Biochemist: What surface does this nanobody cover on its target, the anti-ECF sigma factor ChrR from Reinekea?

The target sequence, possibly one domain of the protein, is: MFKRIAVHDLLDLEKTLKQRRWQELRPRVHVSYFYRENDDGMSAALLHYEADARVAAHEHIGYENIFILHGSQQDANGIYKKGSLLIHSKDTIHDVYSKDGCLALAIWQNPVQFI

The starting nanobody is: QVQLVETGGGLVQTGGSLRLSCKASGRTSSIFANGWFRQAPGKERDFVAKISWVTGTTTYADSVKGRFTISRDNASNMVYLLMNNLKPEDTAVYYCAASNDPFGRYKKEEDYDYWGQGTQVTVSS

Modelled complex:
């Protein structure tokens, strides 16, 4: 069955945060999926990082595309603010820190694996 | 501009219950979290409980976990603290707080932007 999803006003922080349902992905990090094709497949979601949130080392099984909508996050390679696009190829490993909190759009070819 | 008003404090015997209420007014659409703090005479203001409007998560201080419940009514702009099995050490002025930070952890005083004037809770032995 064909299905189309249109999501409006993602840059409206208050609307986006208050109208979506969030589930815990990691301590102080929550996810809200737009779609998830199954346990192994492609997905798109929003990620909400609380201030001082840290995602421990994880491995990218497929491509990970992260677009920063609000706030910032950092890894060993730099600090990424609103408007940044991060593309991680498969077989890479990193951790993430968000000092002041972050809202990001994530598009995953496959779910990441936590080490 | 957000104003917070606490009600429901009073005198209660050990083992009793009280429900505190906090009415928010003004620009309430900017609130992303609510919390309760308390201050006993001669002590610092201590965290009691919080509820996030974003994730829905609740967190409690260890000293009140299992006895106190924070809740929120979206329709009425009310936040509640149900306090069961009260103990003399729960005696304090209780403060409602609100945060306009969408990314806060909401456990420290500095995480909150608006404060009520407080309501006294006294638990007699």
């Amino acid at each position: 069955m064909f299905k189309r999803i249109a999501v409006h006003d993602l840059l409206d922080l208050e609307k986006t945060l208050k109208q979506r349902r969030w589930q815990e992905l990691r301590p102080r990090v929550h996810v809200s999926y737009f779609y998830r094709e199954n346990d192994d497949g492609m997905s798109a979601a929003l990620l909400h990082y609380e201030a001082d949130a840290r995602v421990a080392a994880h491995e990218h099984i497929g491509y990970e595309n992260i677009f920063i909508l609000h706030g910032s996050q950092q890894d060993a390679n730099g600090i990424y603010k609103k408007g940044s696009l991060l593309i991680h190829s498969k077989d890479t490993i990193h951790d993430v820190y968000s000092k002041d909190g972050c809202l990001a759009l994530a598009i995953w070819q496959n779910p990441v694996q936590f080490i | 501009q957000v104003q917070l008003v606490e009600t429901g404090g009073g005198l209660v015997q050990t083992g009793g219950s009280l429900r505190l209420s906090c009415k928010a007014s003004g620009r309430t659409s900017s609130i992303f979290a609510n919390g309760w703090f308390r201050q006993a005479p001669g002590k610092e203001r201590d965290f009691v409980a919080k509820i996030s409007w974003v994730t829905g998560t609740t967190t409690y201080a260890d000293s009140v976990k299992g006895r106190f419940t924070i809740s929120r009514d979206n329709a009425s702009n009310m936040v509640y603290l149900l306090m069961n099995n009260l103990k003399p050490e729960d005696t304090a002025v209780y403060y409602c707080a609100a945060s306009n930070d969408p990314f806060g952890r909401y456990k420290k005083e500095e995480d909150y932007d608006y404060w009520g004037q407080g309501t006294q809770v006294t638990v007699s032995s």

Structural biologist: It covers a helix bearing target residues L13, E14, L17 and K18, strands carrying H30, H48, H70, C102 and L103, and loop residues including W22, R28, E50, A51 and G101. The binder's CDR1 lies along the helix, CDR2 meets L17, W22, H30 and H48, and CDR3 reaches from L13 across the strands and loops. Nanobody numbering is sequential along the chain. All structures and binding effects here are computed predictions, not experimental findings.

Biochemist: The first round makes P102→A, F103→A and R105→A in the binder's CDR3. What happens?

Structural biologist: The predicted effect is strongly negative. Originally, P102 touches target L13 and hydrogen-bonds through its backbone to H48, while R105 lies against target R28. F103 nestles among target L13, H48, H70, G101, C102 and L103, with a backbone hydrogen bond to A51. The variant cannot be placed reliably. Lost packing is a plausible cause, but no single substitution can be blamed.

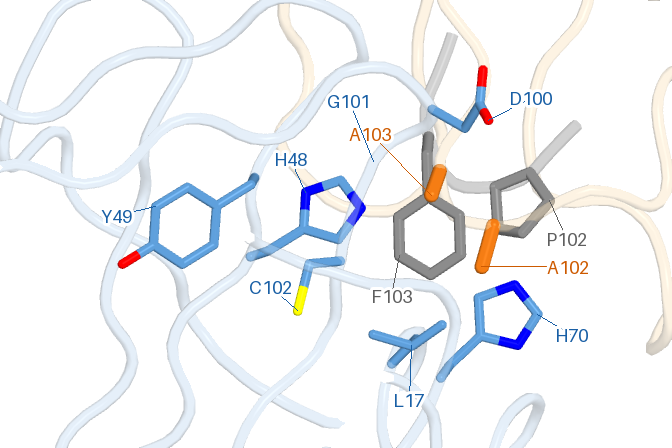
Binder F103→A and P102→A are shown near target L17, H48, H70 and C102, with old side chains gray, new ones orange and target residues blue. Here and below, any dashes link polar atoms that lie close in one sampled model; the text counts only contacts that most of the models share.

Biochemist: So the starting design is the current lead. What about S29→R in its CDR1?

Structural biologist: That is predicted to be neutral and is not kept. Serine and arginine both hydrogen-bond to target K18 through their backbone, which probably explains why the side chain matters little.

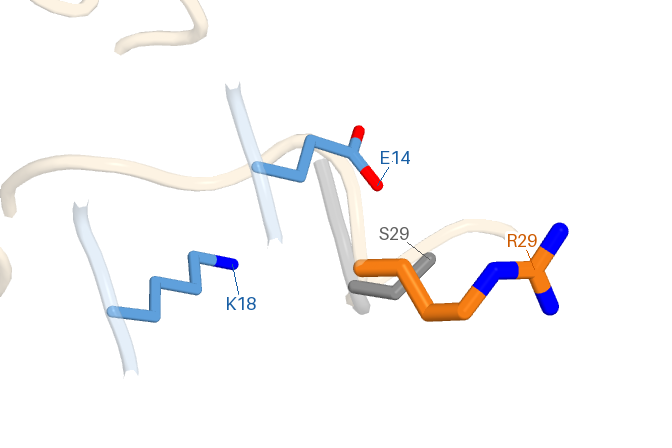
Binder S29→R is shown with target E14 and K18.

Biochemist: And T57→S in CDR2, with P102→F and R105→P in CDR3?

Structural biologist: Together they are expected to hurt, so the current lead stands. Position 57 only grazes the target either way. F102 keeps the backbone bond and spreads from target L13 onto E14 and L17, P105 trades target R28 for A51, and binder T55 gains target W22. These added contacts don't explain the decline.

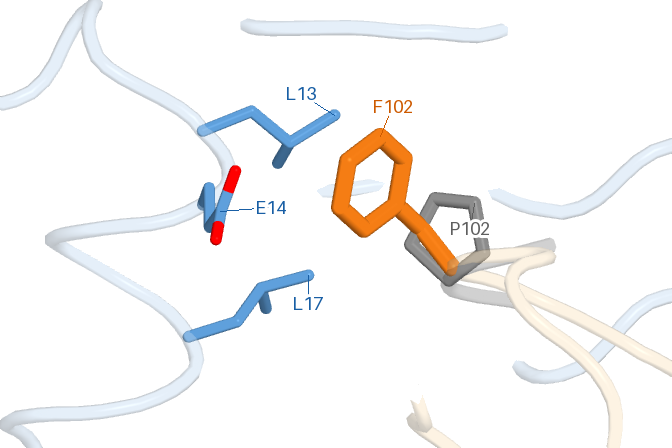
Binder P102→F is shown with target L13, E14 and L17.

Biochemist: How does a round of S29→D, P102→N and G104→N fare?

Structural biologist: It is predicted to be strongly deleterious and is dropped. With no trustworthy pose, the new contacts are unknown. In the current lead, S29 bonds to target K18, P102 rests on L13 and G104 skims E50. A polar asparagine may suit that leucine poorly, or CDR3 may need glycine's flexibility in this sequence, but the effects cannot be separated.

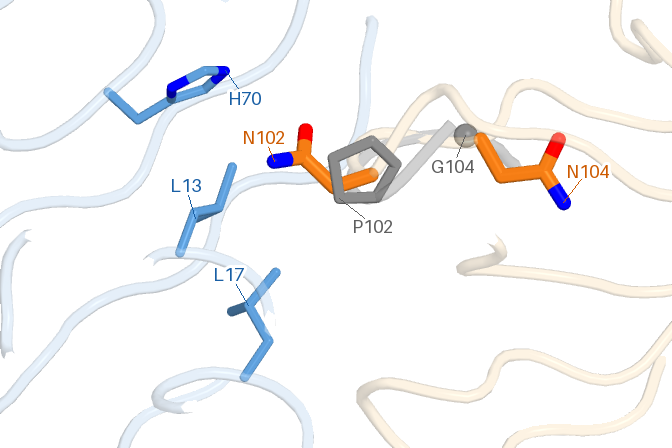
Binder P102→N and G104→N are shown with target L13, L17 and H70.

Biochemist: What does W53→K do in CDR2?

Structural biologist: Its predicted effect is negative, so tryptophan stays. W53 makes only glancing contact with target K18, and the substitution puts another positive charge near that lysine. Repulsion is the likely cost.

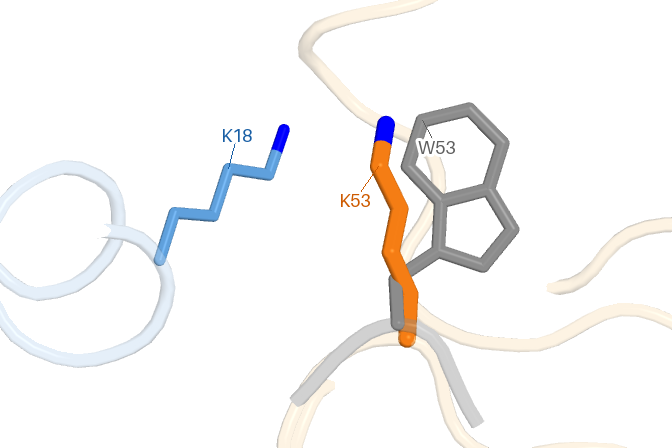
Binder W53→K is shown with target K18.

Biochemist: And I31→L in CDR1?

Structural biologist: No real change is expected, and the current lead keeps isoleucine. Both isomers hydrogen-bond to target K18 through the main chain, so moving the side chain's branch point seems unimportant.

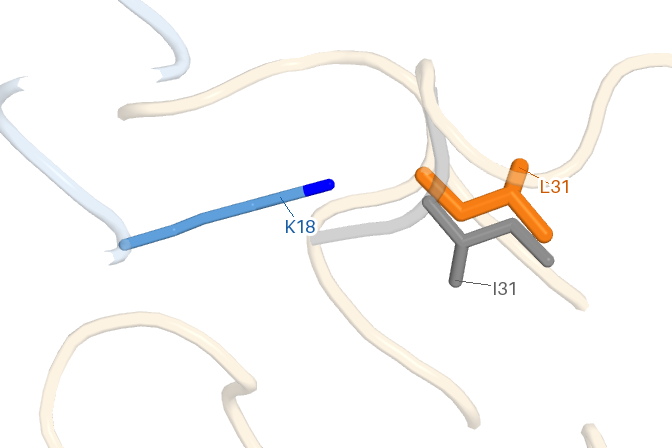
Binder I31→L is shown with target K18.

Biochemist: What comes of P102→I, F103→L and G104→N together in CDR3?

Structural biologist: They are expected to hurt badly and are discarded. No dependable pose emerges to compare with the old contacts around target L13, H48 and H70. Leucine is hydrophobic but lacks phenylalanine's broad, flat ring, so it may fill that site poorly. Either neighboring substitution could also be responsible.

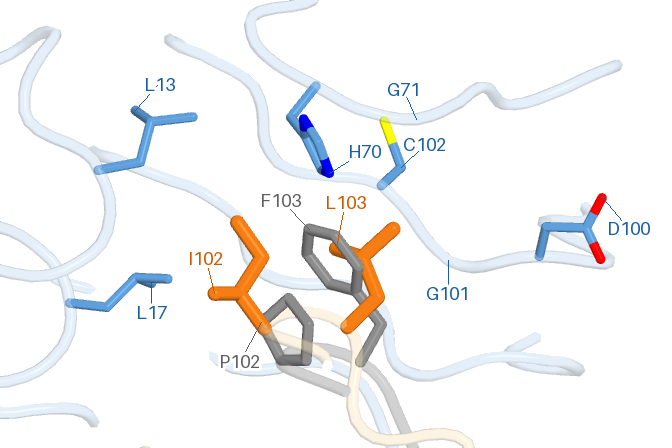
Binder F103→L and P102→I are shown with target L13, L17, H70 and C102.

Biochemist: What about R105→H alone?

Structural biologist: It is predicted to be beneficial, and this variant becomes the current lead. The binder's arginine lies against target R28, bringing two positive charges together. Histidine keeps that contact and adds hydrogen bonds to target R28 and E50. Being mostly uncharged at neutral pH, it probably relieves repulsion, while its ring can both donate and accept hydrogen bonds.

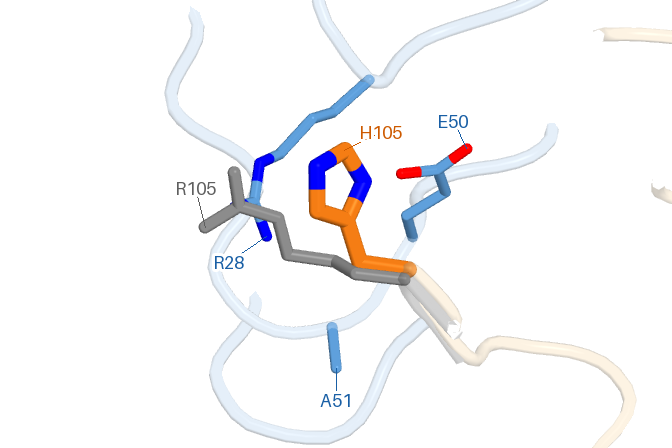
Binder R105→H is shown with target R28, E50 and A51.

Biochemist: With H105 in place, how does P102→G do?

Structural biologist: The prediction is neutral, so it is not adopted in this round. Glycine gives up proline's contact with target L13 but retains the backbone bond to H48, and binder F103 now reaches target L17. The loss and gain may roughly cancel.

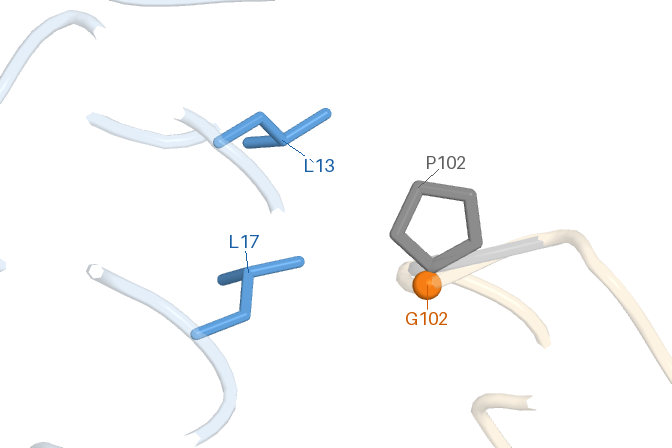
Binder P102→G is shown with target L13 and L17.

Biochemist: And the combination of W53→L, P102→G and G104→K?

Structural biologist: The predicted effect is positive, and all three enter the current lead. L53 brushes target K18, where W53 by now has no persistent contact. K104 lightly touches target E50 and A51, where glycine skims only E50. G102 again loses target L13 and keeps H48 as F103 gains L17, and binder R27 forms a salt bridge with target E14.

Since P102→G alone is neutral, the gain presumably involves one or both of its companions. Lysine may suit the acidic E50 nearby, though no salt bridge appears there.

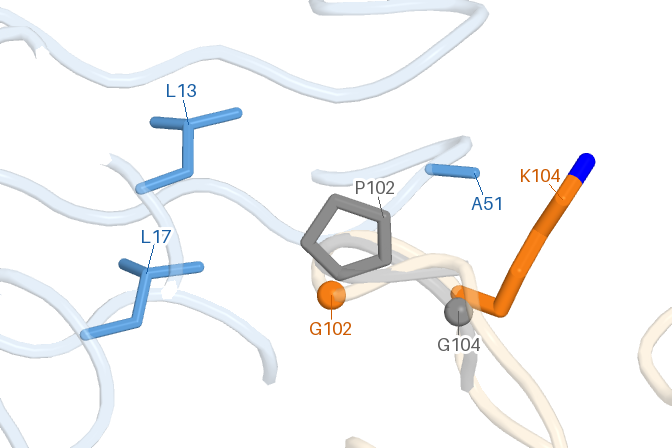
Binder P102→G and G104→K are shown with target L13, L17 and A51.

Biochemist: What follows from T28→Q in CDR1, plus F103→I and K104→Y?

Structural biologist: That set is predicted to be highly deleterious, and none of it is kept. The variant has no reliable placement. Binder T28 and K104 make only faint contacts in the current lead, whereas F103 is surrounded by target residues. Losing its ring is my main suspect, although this round doesn't isolate it.

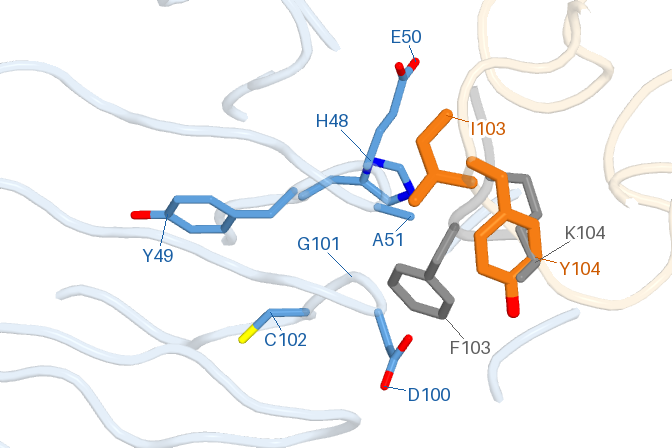
Binder F103→I and K104→Y are laid onto the earlier design's pose, near target H48, E50, A51 and C102.

Biochemist: How about G56→K in CDR2?

Structural biologist: This is expected to help, and it joins the current lead. Glycine has no lasting contact, whereas lysine hydrogen-bonds to the backbone of target K18. Binder V54 also regains contact with target H48. Compare the lysine at binder position 53, which simply brings like charges together. From position 56, the long side chain can apparently reach a backbone carbonyl, a suitable partner for its amino group.

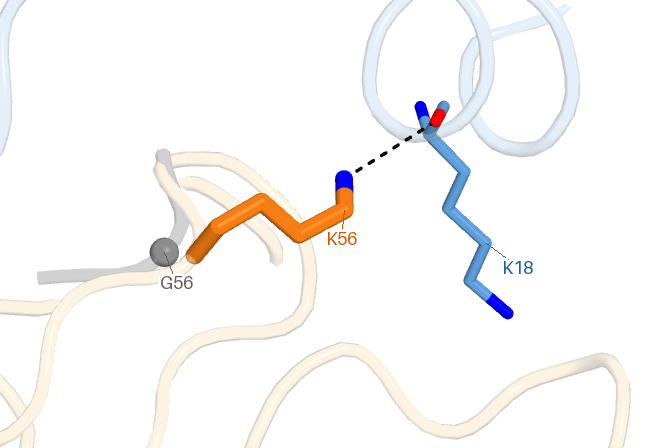
Binder G56→K is shown with target K18.

Biochemist: What does F32→L do in CDR1?

Structural biologist: It has a large negative predicted effect, so phenylalanine stays. F32 spans target L13, E14, L17 and K18, while leucine reaches only K18. The hydrogen bonds from binder I31 and K56 to target K18 vanish too, as does V54's contact with H48. The ring seems both to cover the helix face and to hold neighboring contacts in place.

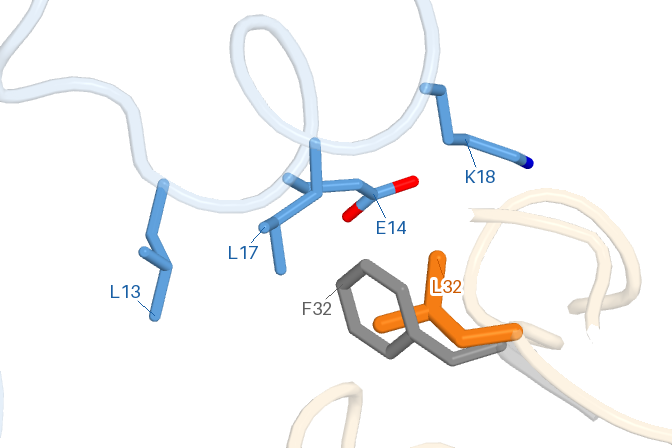
Binder F32→L is shown with target L13, E14, L17 and K18.

Biochemist: And F103→R in CDR3?

Structural biologist: It is predicted to be severely deleterious and is rejected. Arginine keeps the backbone bond to target A51 and the contact with G101, but loses target L13, L17, H48, H70, C102 and L103. Binder F32 also loses target L13, and V54 loses H48. A flexible, charged side chain probably cannot replace an aromatic ring in this largely nonpolar site. This single substitution ties the loss to position 103.

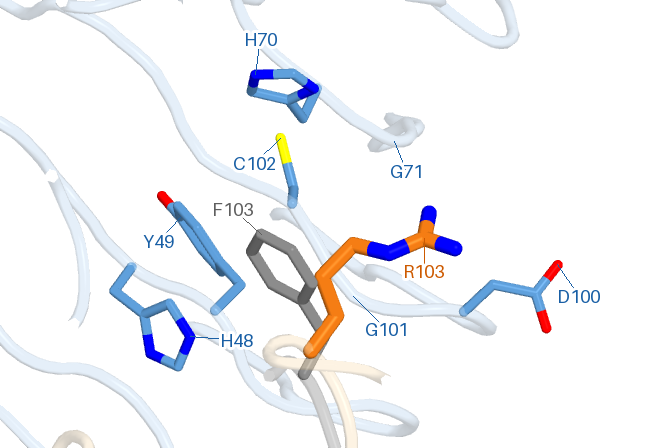
Binder F103→R is shown with target H48, H70, G101 and C102.

Biochemist: What about S29→G in CDR1?

Structural biologist: It is expected neither to help nor to hurt, so serine remains. The backbone bond to target K18 survives with no side chain at all, consistent with the arginine result here.

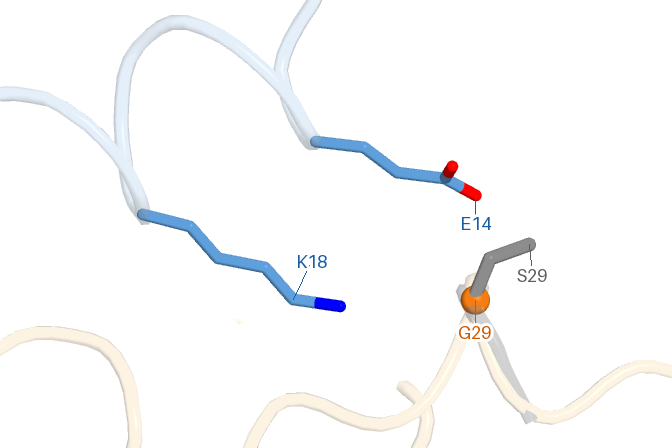
Binder S29→G is shown with target E14 and K18.

Biochemist: How does G102→R fare in CDR3?

Structural biologist: The predicted effect is strongly negative, and glycine is retained. Arginine keeps the backbone bond to target H48 and adds contacts with L13 and L17. However, binder F32 loses target L13, V54 loses H48, and K56 loses its bond to K18. I infer that its bulk crowds the helix and displaces the other loops, which would also fit the decline in the round containing P102→F.

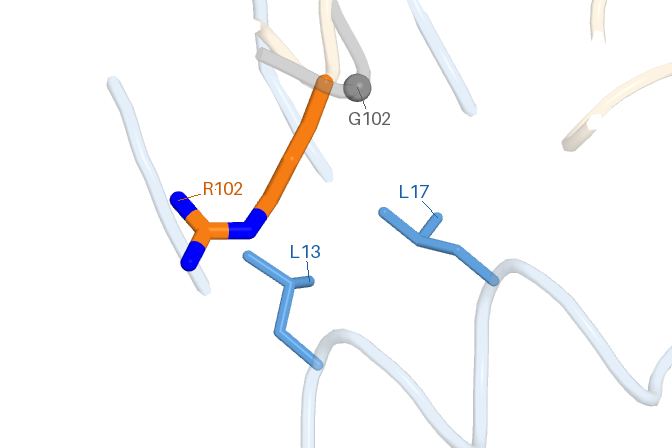
Binder G102→R is shown with target L13 and L17.

Biochemist: Which design is best overall?

Structural biologist: The current lead, carrying W53→L, G56→K, P102→G, G104→K and R105→H. Together these are predicted to be strongly beneficial relative to the start, and the interface is modelled with confidence.

Its sequence is: QVQLVETGGGLVQTGGSLRLSCKASGRTSSIFANGWFRQAPGKERDFVAKISLVTKTTTYADSVKGRFTISRDNASNMVYLLMNNLKPEDTAVYYCAASNDGFKHYKKEEDYDYWGQGTQVTVSS

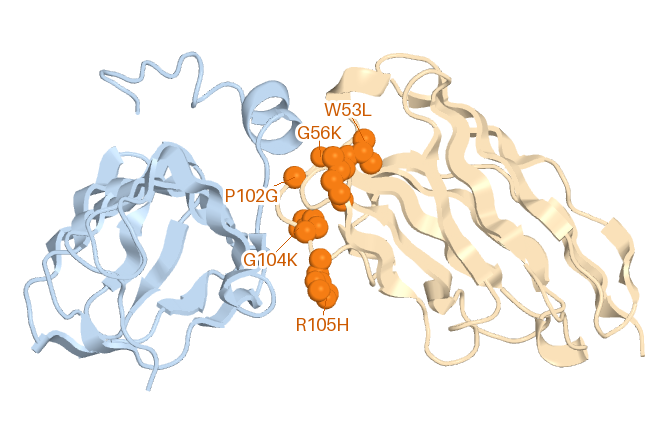
The whole final complex is shown with the target pale blue, the binder pale orange and side chains that differ from the start as orange spheres.

Biochemist: So what does this target want from a binder?

Structural biologist: The predictions favor two aromatic anchors: binder F32 across the target helix, and F103 between that helix and the strands around H48 and H70. Binder V54 and T55 add contacts around target W22 and H30. Histidine is favored over arginine at 105, beside target R28 and E50, and lysine over glycine at 56, where it reaches the backbone of target K18.

Binder positions 29, 31 and 102 hydrogen-bond through their backbones. The first two tolerate the single substitutions tried, while 102 does best with compact glycine or proline. L53 and K104 are supported only as part of a combination.

The predictions argue against giving up either aromatic anchor, putting a bulky residue at 102, or placing positive charge at 53 or 105, close to the target's own K18 and R28.